The starting design was an antibody Fv set against the archaeal 30S ribosomal protein S8. Every structure and binding effect described here was computed, not measured in a laboratory.

Target sequence: MTMNNPLASVLSKLQNAQRLGSSEITTKSNSKVIRAVLAIMQENGYIASFSETEDRKGNLLTLKLSGMLNKTGVVTPNFTVKAGNFEMFEKRYLPAKDFGVLIVTTSKGMMTHKQAKEQKLGGKIVAYAY

Starting design: VH: EVQLLESGGGLVQPGGSLRLSCAASGFPIFIRDMSWVRQAPGKGLELVSDINPIVLDSATYYSDSVKDRFTISRDDSKNTLYLQMNSLRAEDTAVYYCTVVNGDYLLYWGQGTLVTVSS VL: DIQLTQSPSSLSASVGDRVTITCRASQSVDSNGITNLHWYQQKPGKAPKLLIYRADELQSGVPSRFSGSGSGTDFTLTISSLQPEDFATYYCQHKLGNYMTFGGGTKVEIK

Computed backbone of the complex, before any changes:
Amino acid sequence: MTMNNPLASVLSKLQNAQRLGSSEITTKSNSKVIRAVLAIMQENGYIASFSETEDRKGNLLTLKLSGMLNKTGVVTPNFTVKAGNFEMFEKRYLPAKDFGVLIVTTSKGMMTHKQAKEQKLGGKIVAYAY
Amino acid sequence: EVQLLESGGGLVQPGGSLRLSCAASGFPIFIRDMSWVRQAPGKGLELVSDINPIVLDSATYYSDSVKDRFTISRDDSKNTLYLQMNSLRAEDTAVYYCTVVNGDYLLYWGQGTLVTVSS
Amino acid sequence: DIQLTQSPSSLSASVGDRVTITCRASQSVDSNGITNLHWYQQKPGKAPKLLIYRADELQSGVPSRFSGSGSGTDFTLTISSLQPEDFATYYCQHKLGNYMTFGGGTKVEIK
Repeated sequence: MTMNNPLASVLSKLQNAQRLGSSEITTKSNSKVIRAVLAIMQENGYIASFSETEDRKGNLLTLKLSGMLNKTGVVTPNFTVKAGNFEMFEKRYLPAKDFGVLIVTTSKGMMTHKQAKEQKLGGKIVAYAY
Repeated sequence: EVQLLESGGGLVQPGGSLRLSCAASGFPIFIRDMSWVRQAPGKGLELVSDINPIVLDSATYYSDSVKDRFTISRDDSKNTLYLQMNSLRAEDTAVYYCTVVNGDYLLYWGQGTLVTVSS
Repeated sequence: DIQLTQSPSSLSASVGDRVTITCRASQSVDSNGITNLHWYQQKPGKAPKLLIYRADELQSGVPSRFSGSGSGTDFTLTISSLQPEDFATYYCQHKLGNYMTFGGGTKVEIK
């Protein structure tokens, strides 16, 4: 039923590489959304860095692993959540209170659920990492 | 930690051009709302321009006083914000600050770079 | 356009004094249960620093002697016991959508 989800593919590949102890991965899946998710993960220590390599086809992404990632995935469907209602989704997708991140699209950009709560913004939950 | 370092200010004649740069560290600038704010000598603060995060299509805004003369842009690979200033006027004389916008307030500020427009 | 009027424009005070600065908006700055009025400190030759956001939320690292209050159109920044490092200019600020406005500033000087 569900078509190939490029973000899900990237996050699955990243999680598998972390589990296997790899130092980096590459992917052809490169979009504004994917880069924004990776930037948020980097800001929170779940990956070390990422970069683009020119290839005439939309550029390869190279992701360098930090060793700090336990699990990550997409949230499907993209649940719409009001600013005060993130706790239920924290309990569903994250292993403990204040551990890990939900990655949320908001009217002010993509951010963590903690950042969204601080700004009193709701949005759509896209992914999680811990 | 977060740092913003402006450069490119200086003395320029009316009608001239300058390009300001703001090198950022500690966060990827393309996921944040970024602004230029200026302060004329002895005066208050004024928004110059704003650029939205990449997921909001990097939409730009300009105050009426600089519209069509100034262009805000960003180089994501260099983590650097730019302000191209053309057709400069005496009233553009100010210290220009690079800022990170968090919701509706300015969370981080650079040290500023002075632009003087004088014949 | 929303205009922000600060008063006083300047004041002289001694270390240890309680200092109160006001900011009045030409229209309410409340939207969707959020008060969009923020305070900054600027020392001579330096960039502004955020002190208080959303009228009364203290920014991380700001001393507890700073406090803010107000809603709608009338706002107050209070310094409960002025310290030598608090002599500066203070600005209020509002943003709604793409429109950002600053107050004219209040200079706090040594008496």

Numbering runs sequentially along each chain; binder residues are marked VH or VL, and unmarked residues are the target's.

CDR-H1 lay along a target helix, with VH Pro28, VH Phe30 and VH Ile31 gathered around Ala39 and VH Arg32 salt-bridged to Glu43. In CDR-H2, VH Ile54 and VH Asp57 met Lys32, while VH Val55 and VH Leu56 rested against the Lys108–Met110 stretch. In CDR-H3, VH Asn102 and VH Gly103 hydrogen-bonded to Gln119, and VH Asp104 paired with Lys108. VL Ile34 and VL Arg54 reached Glu118–Lys120.

The first mutant carried glutamate in place of VH Phe30, tyrosine in place of VH Asn102, threonine in place of VH Asp104 and serine in place of VL Asn36. Swapping these in was predicted to leave a far weaker binder, with no reliable pose. The phenyl ring had covered Arg35, Ala39 and Phe50, a largely nonpolar patch likely to disfavor a carboxylate, though any of the replacements could have contributed.

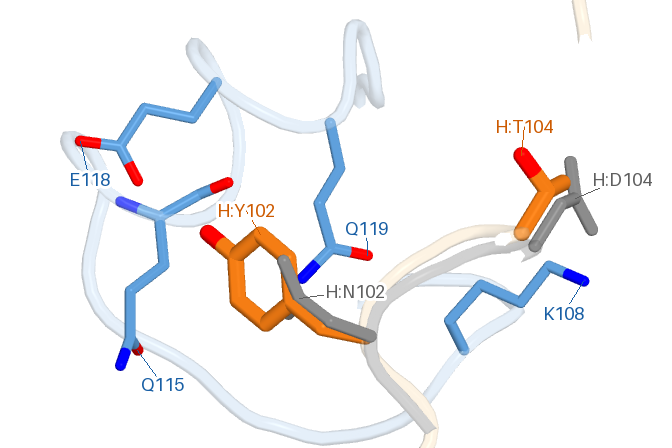
VH Tyr102 and VH Thr104 laid onto the earlier pose near Lys108 and Gln119, with old side chains gray, new ones orange and target residues blue. These views use one predicted model apiece and draw its polar contacts as dashes; some don't hold up in repeat predictions, and the text doesn't count them.

Arginine in place of VH Asn102, with threonine in place of VH Asp104, gave a large predicted affinity loss. No binding mode could be trusted. Threonine cannot reproduce the salt bridge to Lys108, and the pair made CDR-H3 more positive beside that lysine, which may have hurt.

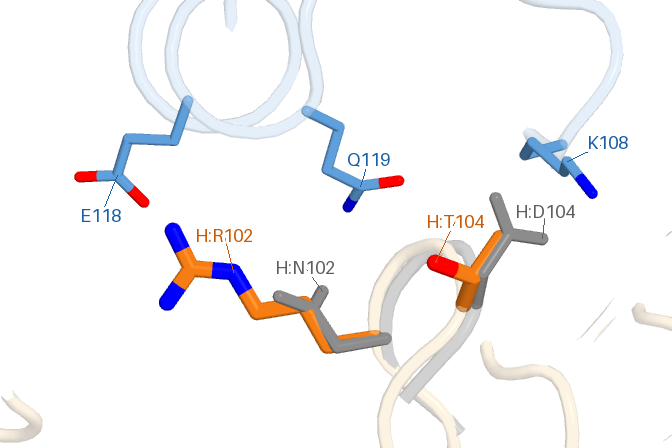
VH Arg102 and VH Thr104 overlaid on the earlier pose, with Lys108, Glu118 and Gln119.

With histidine in place of VH Pro28 and lysine in place of VH Asn52, the binder appeared in the model to bind far more tightly. Proline had packed only against Ala39. Histidine kept that contact and hydrogen-bonded to Gln42 and Glu43, adding a backbone bond to Glu43, something proline's lack of an amide hydrogen may have prevented. The lysine made no stable contact, so histidine was the likelier contributor, though it was not tested alone. This mutant became the incumbent.

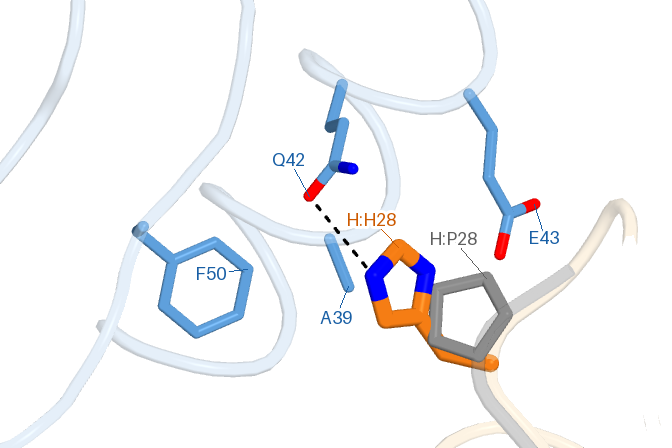
Histidine in place of VH Pro28, beside Ala39, Gln42, Glu43 and Phe50.

The next mutant had arginine in place of VH His28, isoleucine in place of VH Phe30, histidine in place of VH Asn102 and histidine in place of framework residue VL Tyr53. Against the target, it showed a large computed loss in affinity and no dependable pose. Both CDR-H1 rings over Ala39 were gone, along with the amide that bonded to Gln119, but their effects could not be separated.

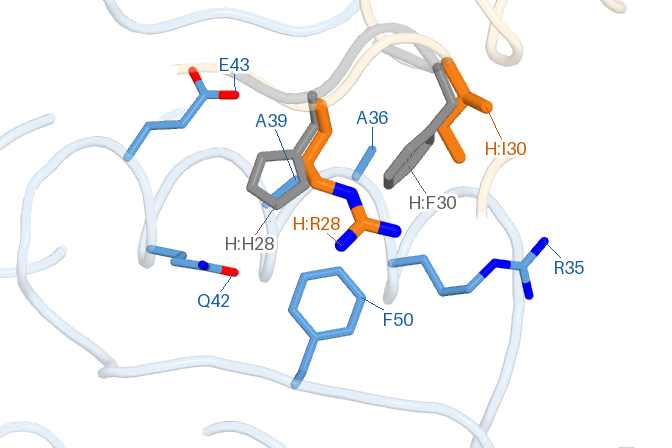
VH Arg28 and VH Ile30 placed on the earlier pose, near Arg35, Ala39 and Glu43.

After leucine in place of VH Phe30, threonine in place of VH Pro53, aspartate in place of VH Asn102 and leucine in place of VL Ile34, predicted affinity was about unchanged. VH Leu30 covered Ala36 and Ala39 but left Arg35 and Phe50, and VH His28 moved against Phe50, perhaps compensating. Aspartate still hydrogen-bonded to Gln119, VL Leu34 still met Lys120, and threonine stayed peripheral. The incumbent was kept.

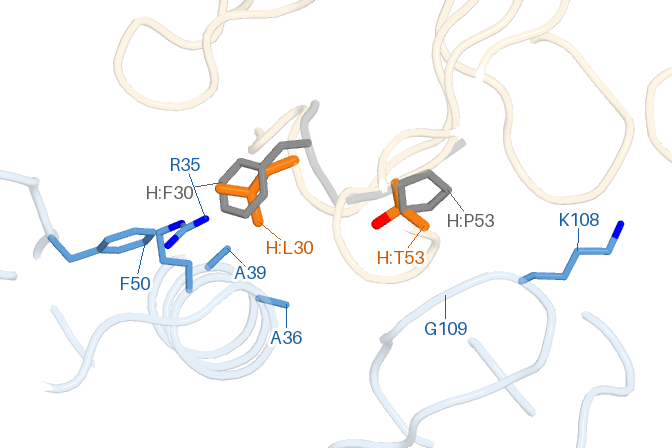
VH Leu30 and VH Thr53, with Ala36, Ala39, Phe50 and Lys108.

Arginine in place of VH Asn102 and threonine in place of VH Asp104, now applied to the incumbent, sharply weakened predicted binding. The pose was again unresolved, so the improved design apparently could not absorb this change beside Lys108 and Gln119.

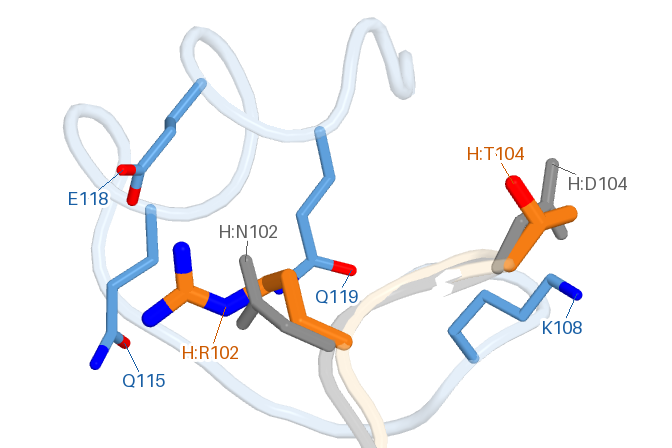
VH Arg102 and VH Thr104 set on the earlier pose, with Lys108, Gln115 and Gln119.

Swapping in isoleucine in place of VH Val55 and arginine in place of VH Asn102 was expected to leave an about equally good binder. Isoleucine traded valine's contact with Gly109 for Lys32, Val33, Ala36 and Met110, while VH Leu56 lost Gly109. Arginine exchanged the Gln119 hydrogen bond for a salt bridge to Glu118. Neither was retained, but arginine's tolerance here pointed to VH Thr104, alone or in combination, as the earlier problem.

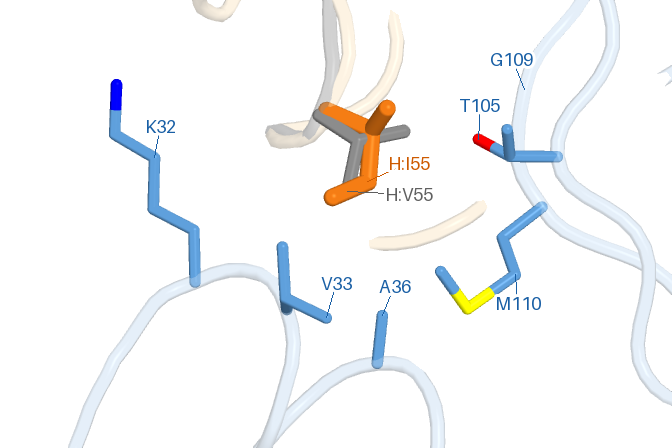
Isoleucine in place of VH Val55, among Lys32, Val33, Ala36 and Met110.

Valine in place of VH Ile54, with serine in place of VH Gly103, gave roughly equal predicted affinity, and the incumbent stayed. The shorter valine still leaned on Lys32. Serine preserved the backbone bond to Gln119 and added packing there. The salt bridge from VH Asp104 to Lys108 disappeared, suggesting that this bridge alone did not explain the threonine results.

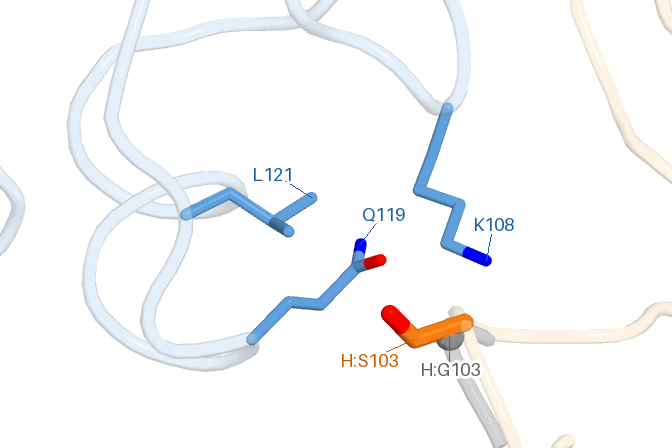
Serine in place of VH Gly103, near Lys108, Gln119 and Leu121.

With phenylalanine in place of VH Ile54, threonine in place of VH Val55, phenylalanine in place of VH Tyr105 and glycine in place of VL Arg54, the modelled binder appeared to bind far less tightly. VH Phe54 added Ala36, but the polar threonine only grazed Gly109 and Met110, and VH Phe105 made no lasting contact. Glycine gave up arginine's hydrogen bond to the Glu118 backbone and its packing on Lys120. VH Asp57 also lost Lys32, so the damage was probably spread across the site.

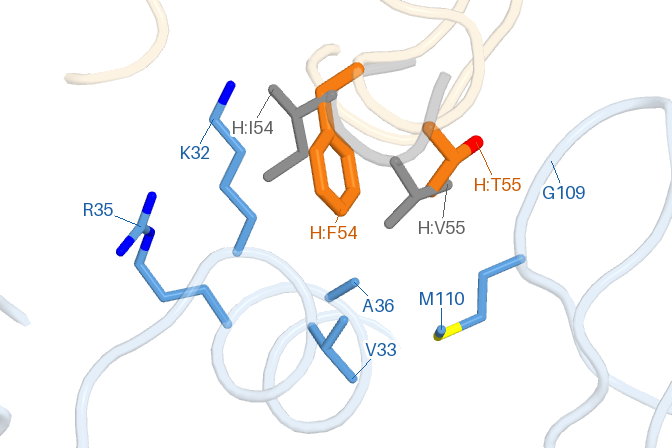
VH Thr55 and VH Phe54, with Lys32, Ala36, Gly109 and Met110.

Another mutant put arginine in place of each of VH Ile54, VH Leu56 and VL Glu57, and phenylalanine in place of VL Tyr53. It came out with a large predicted loss in affinity and no credible pose. The original residues at the arginine sites had lain by Lys32, Lys108 and Lys120 respectively, making charge repulsion a plausible cause.

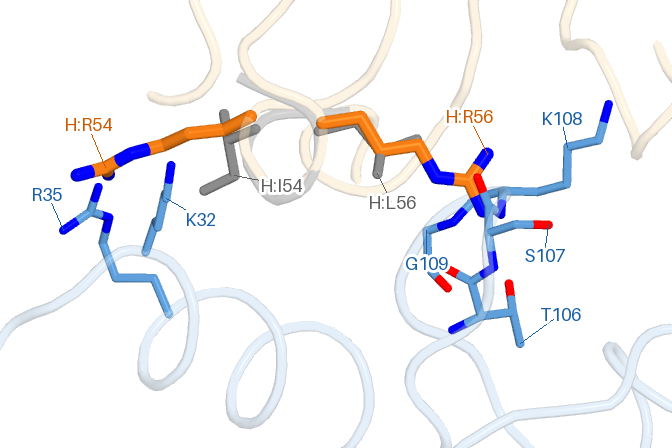
VH Arg56 and VH Arg54 laid onto the earlier pose, near Lys32, Arg35 and Lys108.

After leucine in place of VH Phe27, tryptophan in place of both VH Ile31 and VH Arg32, and leucine in place of VH Val55, computed affinity was greatly reduced. The complex could not be placed with confidence. An indole may have been too bulky where isoleucine fitted against Ala36 and Ala39, and the other tryptophan removed the charge that paired with Glu43.

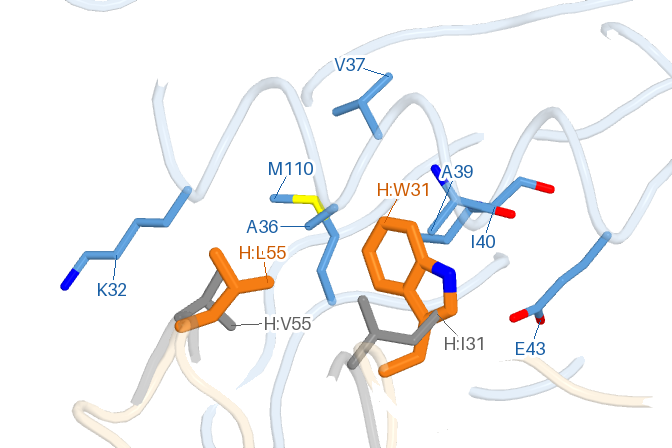
VH Trp31 and VH Leu55 overlaid on the earlier pose, with Ala36, Ala39 and Met110.

Glutamate in place of VH Asp33, isoleucine in place of VH Val55, serine in place of VL Tyr53 and arginine in place of VL Leu96 together improved predicted binding. Only isoleucine steadily touched the target, again reaching Lys32, Val33, Ala36 and Met110. Elsewhere, VL Glu57 gained a salt bridge to Lys120 and VH Phe30 added Ala36. Since the same isoleucine had been part of a neutral mutant, the others may have helped indirectly. All four passed into the new incumbent.

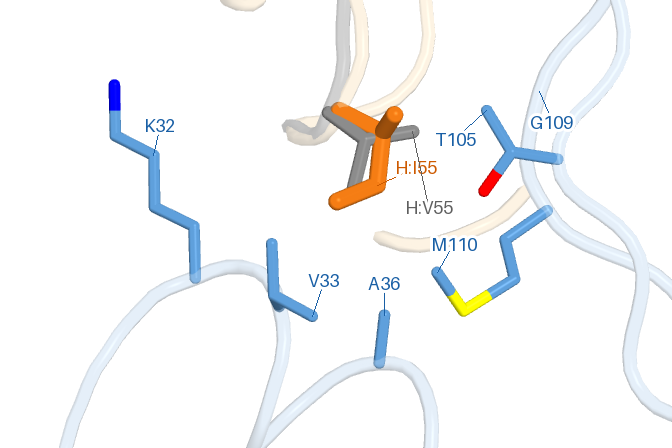
VH Ile55 replacing valine, with Lys32, Val33, Ala36 and Met110.

Swapping in glutamine in place of VH Phe27, leucine in place of VH Ile31, and aspartate in place of both VH Asn102 and VH Gly103 was predicted to leave a much weaker binder. The pose shifted. Glutamine met Glu43 and leucine added Ile40, but VH Asn102's hydrogen bond to Glu118 and VH Gly103's backbone bond to Gln119 were lost. Aspartate at VH 102 had been tolerated before, though two new carboxylates near Glu118 may have been too many.

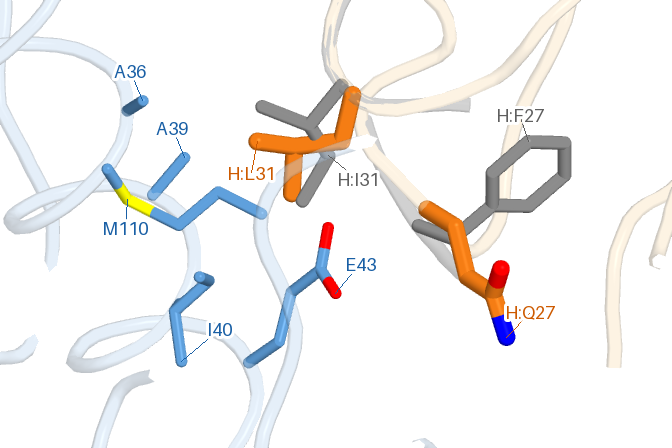
VH Leu31 and VH Gln27, beside Ala36, Ala39, Ile40 and Glu43.

Phenylalanine in place of VH His28, with lysine in place of VH Tyr105, gave approximate parity in predicted affinity, leaving the incumbent in place. Phenylalanine lost histidine's side-chain hydrogen bonds but kept its packing and the backbone bond to Glu43, and added Phe50. Lysine replaced tyrosine's hydrogen bond to Glu118 with a salt bridge. Ring packing and the backbone bond may therefore have mattered most at VH 28.

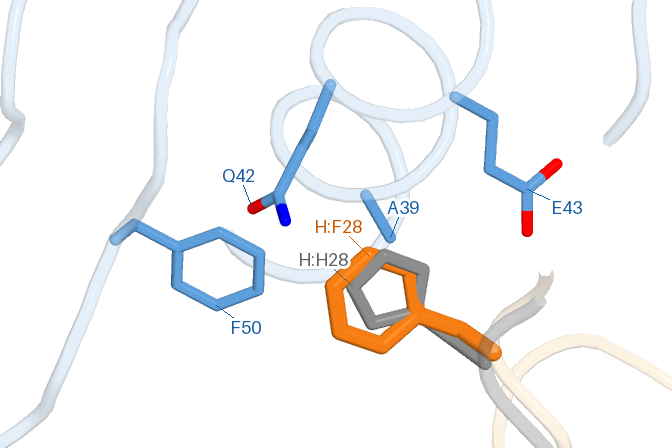
Phenylalanine in place of VH His28, with Ala39, Gln42, Glu43 and Phe50.

With isoleucine in place of VH Leu56 and serine in place of VH Asp57, the binder appeared in the prediction to bind less tightly. Isoleucine sat against Gly109 instead of Lys108, and serine made no persistent contact where aspartate had paired with Lys32. Losing that salt bridge was a likely contributor.

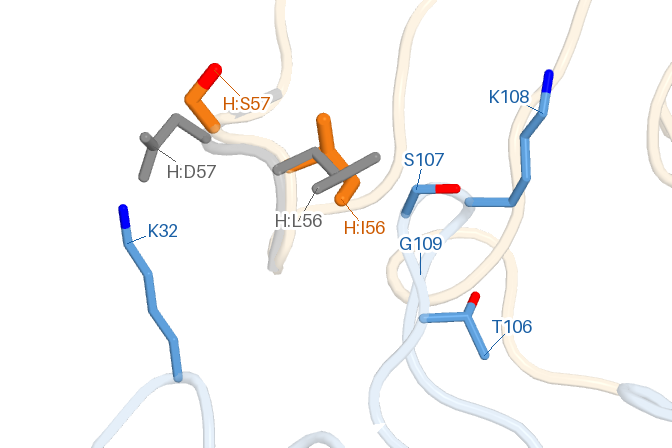
VH Ile56 and VH Ser57, near Lys32, Lys108 and Gly109.

A mutant with tryptophan in place of VH Phe27 and glutamate in place of VH Arg32 showed a large modelled loss in affinity, without a trustworthy pose. Phenylalanine had only brushed Glu43, whereas arginine had salt-bridged to it. The charge reversal probably turned that attraction into repulsion.

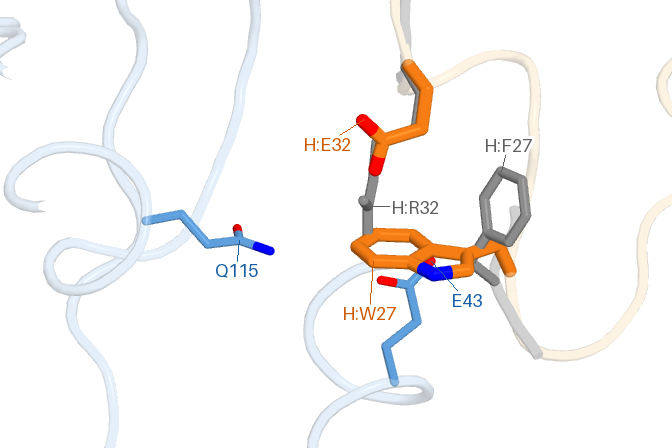
VH Glu32 and VH Trp27 placed on the earlier pose, with Glu43 and Gln115.

After tyrosine in place of VH Phe27, aspartate in place of VH Phe30, phenylalanine in place of VH Ile31 and tryptophan in place of VH Tyr105, predicted affinity was greatly reduced. No convincing pose emerged. As in earlier mutants, an acid at VH 30 and an aromatic ring at VH 31 seemed ill suited to the surface around Ala36 and Ala39, although neither was isolated.

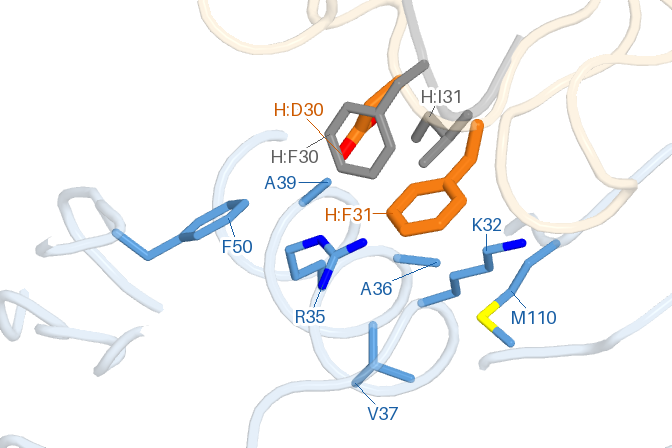
VH Phe31 and VH Asp30 set on the earlier pose, near Arg35, Ala36, Ala39 and Phe50.

The best design overall combined VH His28, VH Glu33, VH Lys52, VH Ile55, VL Ser53 and VL Arg96. It was predicted to bind far better than the start, with a confidently modelled interface.

Final design: VH: EVQLLESGGGLVQPGGSLRLSCAASGFHIFIREMSWVRQAPGKGLELVSDIKPIILDSATYYSDSVKDRFTISRDDSKNTLYLQMNSLRAEDTAVYYCTVVNGDYLLYWGQGTLVTVSS VL: DIQLTQSPSSLSASVGDRVTITCRASQSVDSNGITNLHWYQQKPGKAPKLLISRADELQSGVPSRFSGSGSGTDFTLTISSLQPEDFATYYCQHKRGNYMTFGGGTKVEIK

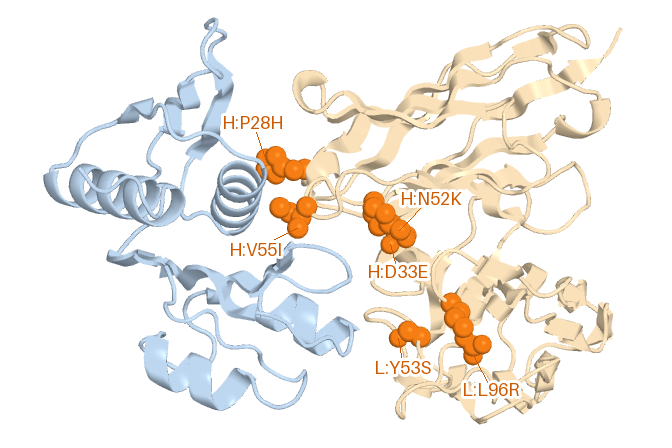
The final complex, with the target pale blue, the binder pale orange and side chains differing from the start as orange spheres.

The predictions favored nonpolar cover for the target's Ala36–Ala39 face: a histidine or phenylalanine ring at VH 28, phenylalanine or leucine at VH 30, and isoleucine at VH 31. Small branched hydrophobic residues suited VH 54 and VH 55, with isoleucine at the latter reaching Val33 and Met110.

Around that core they favored complementary charges, with VH Arg32 facing Glu43, VH Asp57 facing Lys32, VH Asp104 near Lys108 and VL Glu57 facing Lys120. Glu118 and Gln119 were served by polar side chains at VH 102 and VH 105, glycine or serine at VH 103, and VL Arg54.

Although every replacement was tested in combination, the predictions argued against acids at VH 30, VH 32 or VH 103, aromatic bulk at VH 31, threonine at VH 104, and new arginines facing the target's lysines.